Water is the first obstacle at a protein surface that mixes greasy patches with polar groups. A binder gains by covering the grease, but every polar atom it buries loses its water and needs a new partner. Here that surface belongs to serine O-acetyltransferase from Pseudomonadota. All the structures and binding outcomes below are computed, and none has been measured.

The target sequence is: MRGIKKVVKFLLFPGFRVEIYIRLLCHNREKGNMRAASFFSQRLRLYGLHISPKAKISKSVKFRHPTALVIGEGVVIEDDVIVYQSVTLGGANIGDGKKGRYPVVGSGTVIFSGVAIIGDVKIGRNCVIGANSVVKSDVPDSSVAVGSPARVVKRLK

The starting minibinder, 87 residues long, is: DDDFFFDPDDPEPGFAMHIAIMQAARRGGPEELIEVLRELLGSPRLPESAREQLSEAIDELAEAYADGELSEEEYKRRLIRLIALAQ

This is the structural model for those sequences.
Amino acid sequence: MRGIKKVVKFLLFPGFRVEIYIRLLCHNREKGNMRAASFFSQRLRLYGLHISPKAKISKSVKFRHPTALVIGEGVVIEDDVIVYQSVTLGGANIGDGKKGRYPVVGSGTVIFSGVAIIGDVKIGRNCVIGANSVVKSDVPDSSVAVGSPARVVKRLK
Amino acid sequence: DDDFFFDPDDPEPGFAMHIAIMQAARRGGPEELIEVLRELLGSPRLPESAREQLSEAIDELAEAYADGELSEEEYKRRLIRLIALAQ
Repeated sequence: MRGIKKVVKFLLFPGFRVEIYIRLLCHNREKGNMRAASFFSQRLRLYGLHISPKAKISKSVKFRHPTALVIGEGVVIEDDVIVYQSVTLGGANIGDGKKGRYPVVGSGTVIFSGVAIIGDVKIGRNCVIGANSVVKSDVPDSSVAVGSPARVVKRLK
Repeated sequence: DDDFFFDPDDPEPGFAMHIAIMQAARRGGPEELIEVLRELLGSPRLPESAREQLSEAIDELAEAYADGELSEEEYKRRLIRLIALAQ
């Protein structure tokens, strides 16, 4: 019964399909199967999700309403991060992921819709990044950051 | 079940919620976040199993805060995460 419901959901509901593809991308990257990771990365592009197979995304990351995502090569998203729609995480220049110049998002952070985190930026643990913020500088642990350019407006320590 | 489809009769799920979360985070009180969670619990869109899980999670956090196991800011942070997961 449940297996049949999952197959029907996969065939009929693009959102469920997207979730499965993201999980398979991350799983195959962890296993070193880069051909499979690239395949699922390409499938996700059909849904407006540009997630590099070379991004390191924890399996516990939650994507809420995933559409219009850009997650570049070398980006690291740690455990229990929540990522909303229309978020861009990437290096400032072509090749920055290979040079270690990429965003790192610390565990437990919530990234609301429309956020851009660009360049060699470290977002701390348990942060809240408000909608439509542009983050170009590090954000300390347990901070609320908003704006373009983003500024820390509150500590939640 | 997560909903990845856009509903034009419910424009941008969570926009009003994002505003309320940011206001509560900036002004510092957990009470506004609890009010947001109560509104989510009352939503006819929330499946009954998700409603039960959300209610249990709220109660657990409230008990931990009342028992001194969480600081006020830790309590707020966990409430914000719970709201974000429930949308």

The models cannot place this binder reliably on the target. Each design edits the template, meaning the best binder so far, and is compared with it.

Does H18F + R81L give the target a stronger partner? No, the prediction is a weaker one. Both edits make the binder greasier, in its first and fourth helices respectively. Neither version docks convincingly, so no contacts explain the decline.

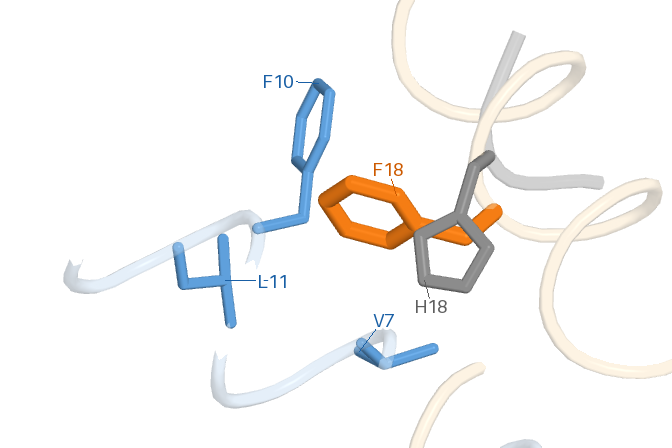
H18F near target Val7, Phe10 and Leu11, old binder overlaid on the new pose, with the old side chain gray, the new orange and target residues blue. Only one of the repeated predictions is pictured each time, with dashes for its possible hydrogen bonds; the text counts only contacts that most of the models share.

Does F4L + G28Y leave binding unchanged? No, predicted binding goes down. One binder loop loses an aromatic ring, while another trades flexible glycine for bulky tyrosine. The placement stays uncertain and the cause unknown.

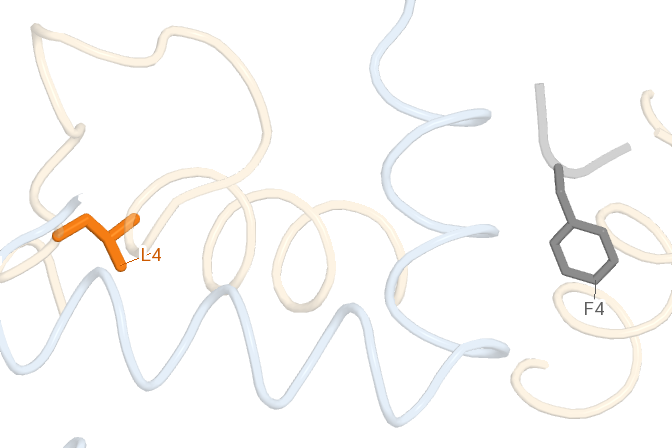
F4L, old binder overlaid on the new pose, with no target residue close enough to draw.

What does E12M + R81E do to the strength of the complex? It weakens it in the model. Removing a loop charge and reversing one on the fourth helix still yields no dependable interface to interpret.

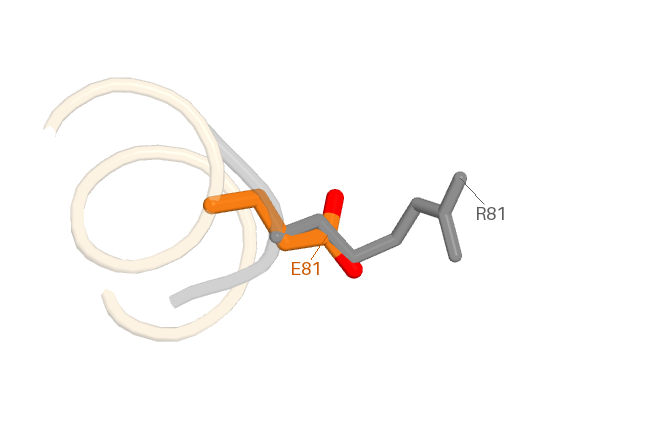
R81E, old binder overlaid on the new pose, with no target residue within drawing range.

Any binding penalty from F5I + H18F + K76R? Yes, a predicted penalty. Phenylalanine returns at binder position 18, alongside milder swaps in a loop and the fourth helix. The binder again fails to settle, and the starting design remains the template.

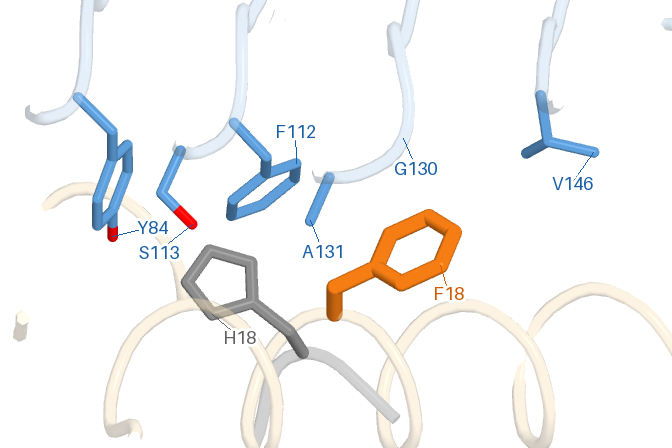
H18F amid target Tyr84, Phe112, Ser113 and Ala131.

Is H18Q + I21V a route to a stronger partner? Yes, the model expects one, and a credible pose appears. On the first helix, Gln18 lies against target Tyr84 and Phe112 and hydrogen-bonds to Ser113, including its backbone. Binder Val21 also rests on Phe112. A flexible amide plausibly suits this polar spot beside aromatic rings, though the two edits share the credit. This becomes the template.

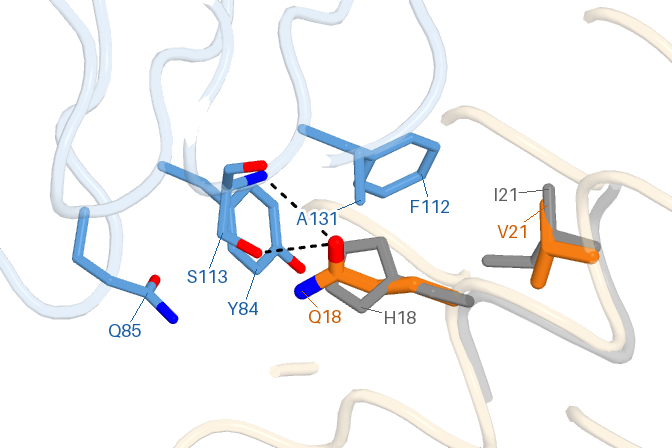
H18Q + I21V beside target Tyr84, Phe112 and Ser113.

Does binding stay the same with E12P + Q87M? No, it is predicted to rise. Binder Glu12 had no lasting partner, whereas Pro12 sits against target His65. At the binder's tail, Met87 keeps Gln87's backbone hydrogen bond to His65, loses the one to Arg64, and covers target Tyr84 and Phe112.

Elsewhere, binder Pro8, Asp9 and Ala84 meet target Gly15, Phe13 and Phe112 respectively, while Gln18 leaves Tyr84. The wider nonpolar coverage probably helps, and both edits carry forward.

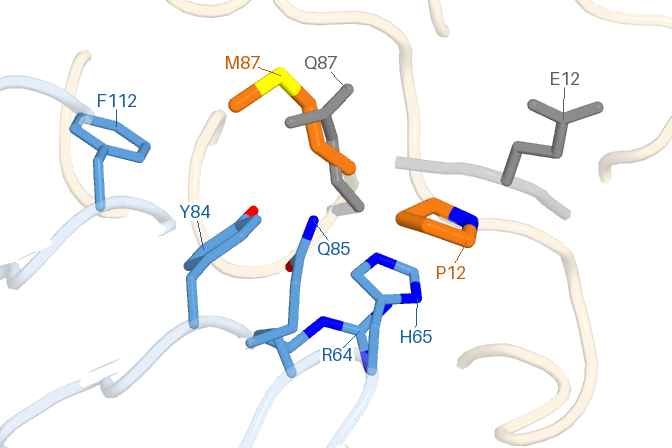
Q87M + E12P with target Arg64, His65, Tyr84 and Phe112.

How does Q18L + M87Q affect the complex? It greatly weakens it in the prediction, and the pose becomes unreliable. Leucine cannot make Gln18's side-chain hydrogen bonds to target Ser113, and glutamine is a more polar cover for the aromatic rings than Met87. An earlier template docked with Gln87, which casts more suspicion on Leu18 without isolating it.

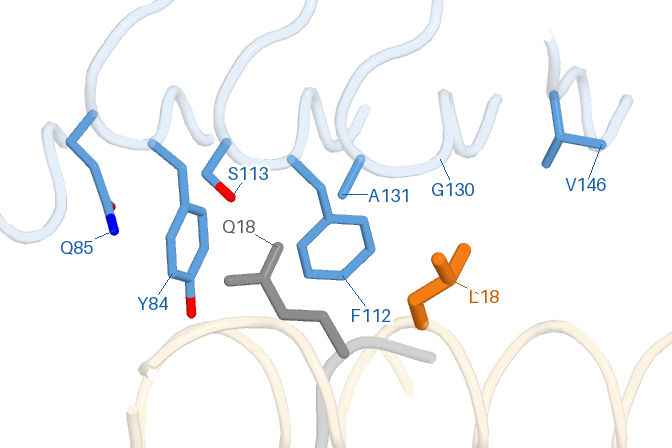
Q18L near target Tyr84, Phe112 and Ser113.

Is there a binding cost to D2A + D10A + F15E? None; the model shows a bonus. Binder loop position 2 stays clear of the target, and position 10 only grazes His65, before and after. On the first helix, Phe15 rested on target Ala131, while Glu15 just brushes Asn132. These contacts do not explain the gain, but all three edits join the template.

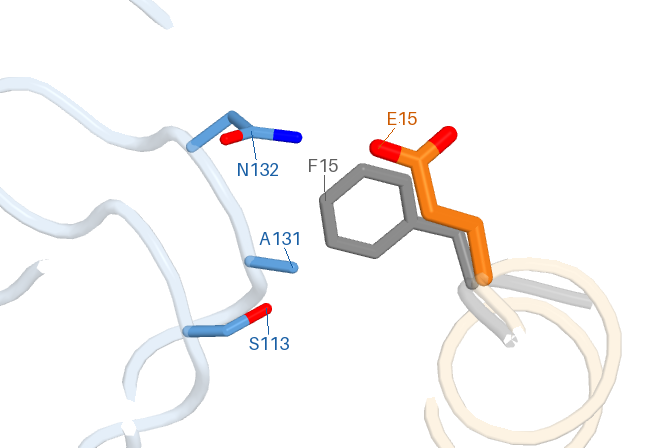
F15E near target Ser113, Ala131 and Asn132.

Does D3S + I19E + R81Y make a stronger partner? Yes, by prediction. Binder positions 3 and 19 have no persistent contacts either way. Arg81 touched target Ile82 and hydrogen-bonded to the backbones of Asp80 and Gly108. Tyr81 keeps the Asp80 bond and lies across Asp80, Ile82, Gly108 and Val110. A ring with a polar tip seems suited to this mixed patch, but the distant edits could be responsible. All three are kept.

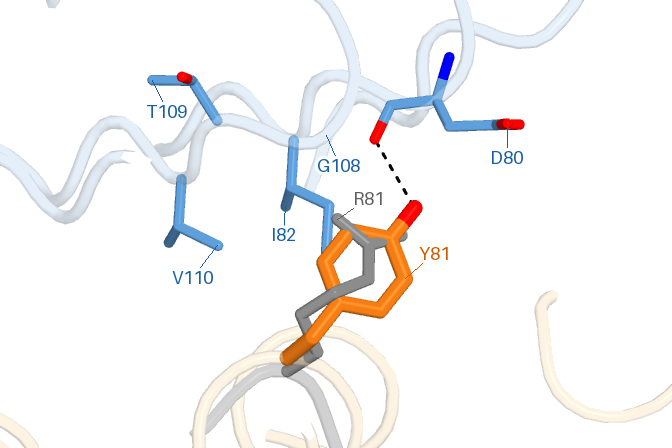
R81Y against target Asp80, Ile82, Gly108 and Val110.

Is binding unaffected by V36I + P47F + Y81R? No, predicted binding falls sharply, and the binder loses its clear placement. Reverting Tyr81 removes the ring from target Ile82 and Val110. Binder Val36, in the second helix, and Pro47, in a loop, had no regular target contacts, so any harm there is presumably indirect.

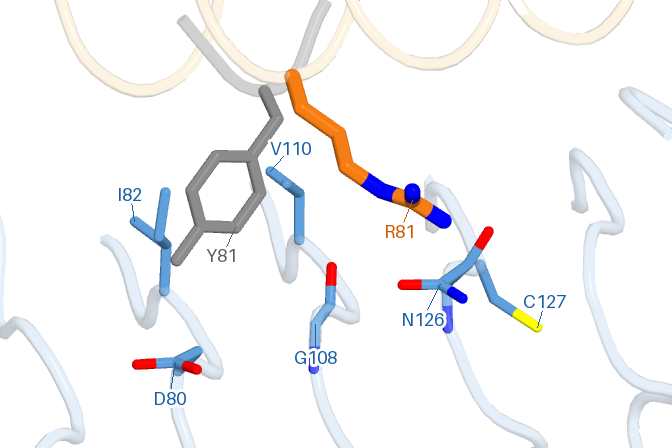
Y81R overlaid on the earlier pose, near target Asp80, Ile82 and Val110.

What happens to the complex with K76D + R77S + A84I? It becomes much weaker in the model, with no trustworthy pose. All three sit on the binder's fourth helix. Asp76 should relieve repulsion from target Lys154, but serine probably cannot match Arg77's reach to Asn126 and Leu156. Binder Ala84 already nestles against target Ile82, Val110 and Phe112, where isoleucine may be too large. The blame cannot be divided.

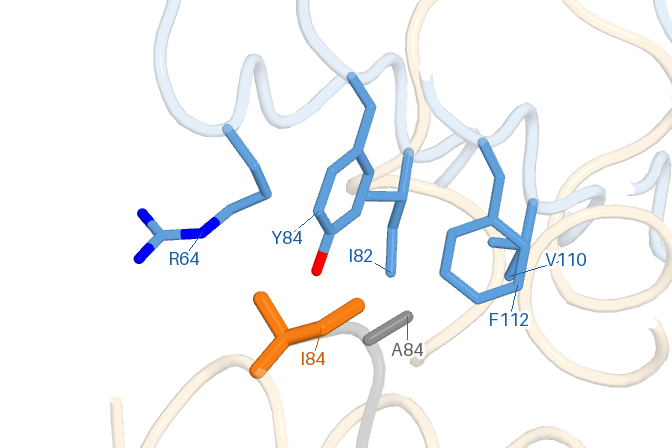
A84I overlaid on the earlier pose, among target Ile82, Tyr84, Val110 and Phe112.

Does D9V + P13N + E74G carry a binding penalty? Yes, a large predicted one, and docking turns uncertain. In the binder's opening loop, Asp9 touched target Phe13 and hydrogen-bonded to the Gly15 backbone, while Pro13 leaned on His65. Valine has no polar side chain, and losing proline may loosen the loop. Binder Glu74 only skimmed target Leu156 and Lys157, but glycine could destabilize its helix.

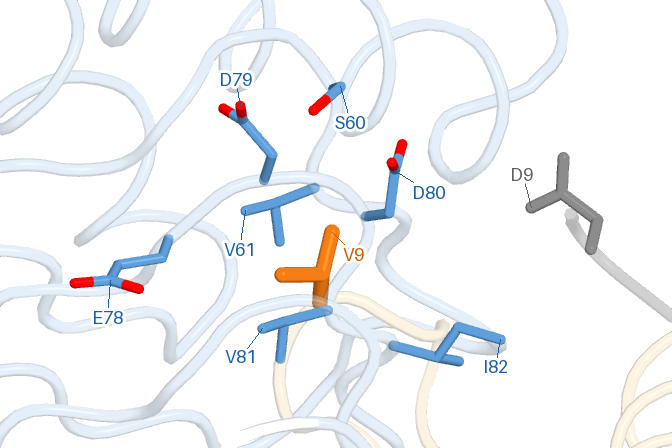
D9V overlaid on the earlier pose, with target Ser60, Val61, Glu78 and Asp80.

Does V36I + Y81R offer the target a stronger partner? No, the prediction is an equivalent one, and the template stays. Ile36 remains off the interface. Arg81 keeps the backbone bond to target Asp80 and touches Ile82, but misses Gly108 and Val110. Binder Arg77 switches its hydrogen bond from Asn126 to the Leu156 backbone, Ala25 reaches target Val144, and Glu73 loses its salt bridge to target Lys154.

Tyrosine therefore looks optional at position 81. The earlier collapse with these two edits plus P47F now points to Pro47, which may shape the binder's fold.

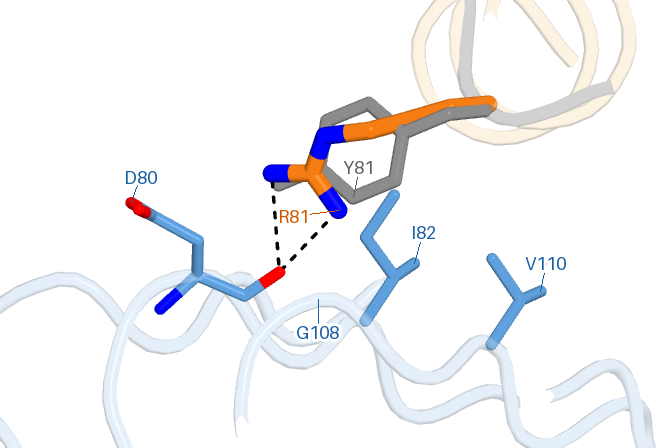
Y81R beside target Asp80, Ile82, Gly108 and Val110.

Does F5A + Q18L + R77S leave binding where it was? No, computed binding drops steeply, and no pose is convincing. Binder Phe5 had no stable target contact, but Gln18 bonded to Ser113 and Arg77 to Asn126. Both Q18L and R77S have now featured twice in severe losses, suggesting that these polar side chains matter, although neither was changed alone.

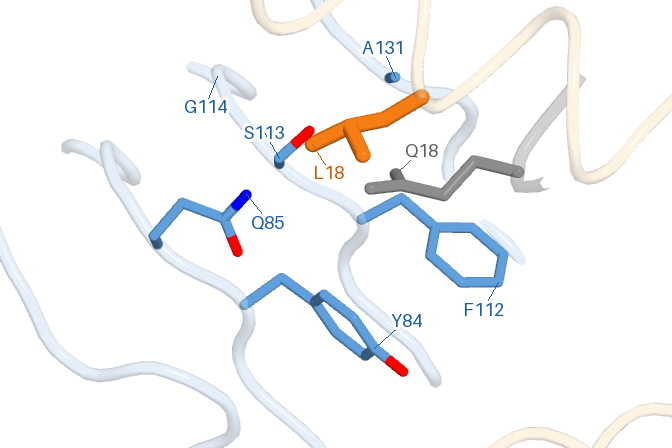
Q18L overlaid on the earlier pose, near target Tyr84, Phe112 and Ser113.

What does I83T + A84G do to the complex's strength? It weakens it, according to the model. Binder position 83 only brushes target Tyr84 either way. Gly84 keeps the backbone hydrogen bond to Tyr84 but loses alanine's contacts with Ile82, Val110 and Phe112. Binder Ala25, Glu73 and Arg77 shift as they did harmlessly with V36I + Y81R, so the missing methyl group or a less stable helix is the likelier cause.

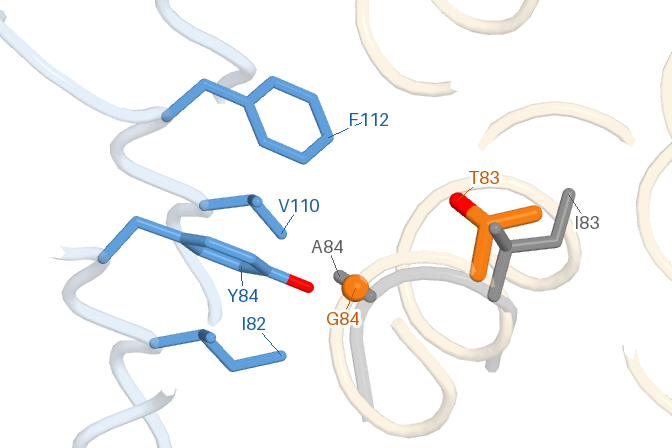
A84G + I83T near target Ile82, Tyr84, Val110 and Phe112.

The best design is the template completed by D3S + I19E + R81Y, which also carries H18Q + I21V, E12P + Q87M and D2A + D10A + F15E. It docks confidently and is predicted to bind far better than the start.

Its sequence is: DASFFFDPDAPPPGEAMQEAVMQAARRGGPEELIEVLRELLGSPRLPESAREQLSEAIDELAEAYADGELSEEEYKRRLIYLIALAM

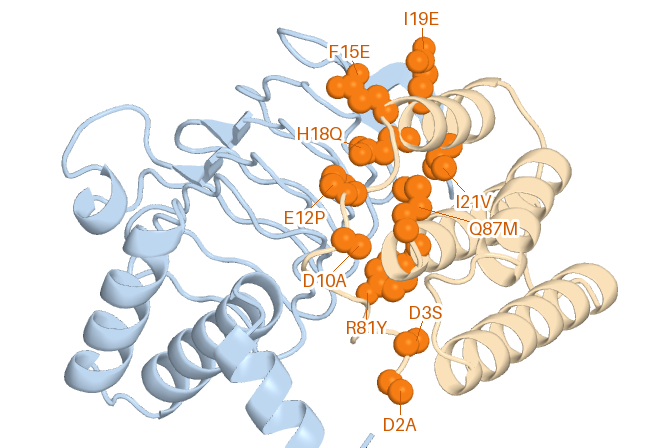
The final complex, target pale blue and binder pale orange, with side chains that differ from the start as orange spheres.

The predictions favor a binder that surrounds target Phe112 with nonpolar side chains, here Val21, Met22, Ala84 and Met87, while Gln18 supplies hydrogen bonds to target Ser113. Position 84 seems to want alanine's small size, and position 81 accepts tyrosine or arginine, both able to bond to the target's Asp80 backbone. At the edges, the models favor long, polar Arg77 near target Asn126 and Leu156, Asp9 by target Gly15, and Pro12 and Pro13 against target His65.

With the caveat that these edits came in groups, the predictions argue against leucine or phenylalanine at binder position 18, serine at 77, isoleucine or glycine at 84, and phenylalanine in place of Pro47, even though that proline makes no lasting contact with the target.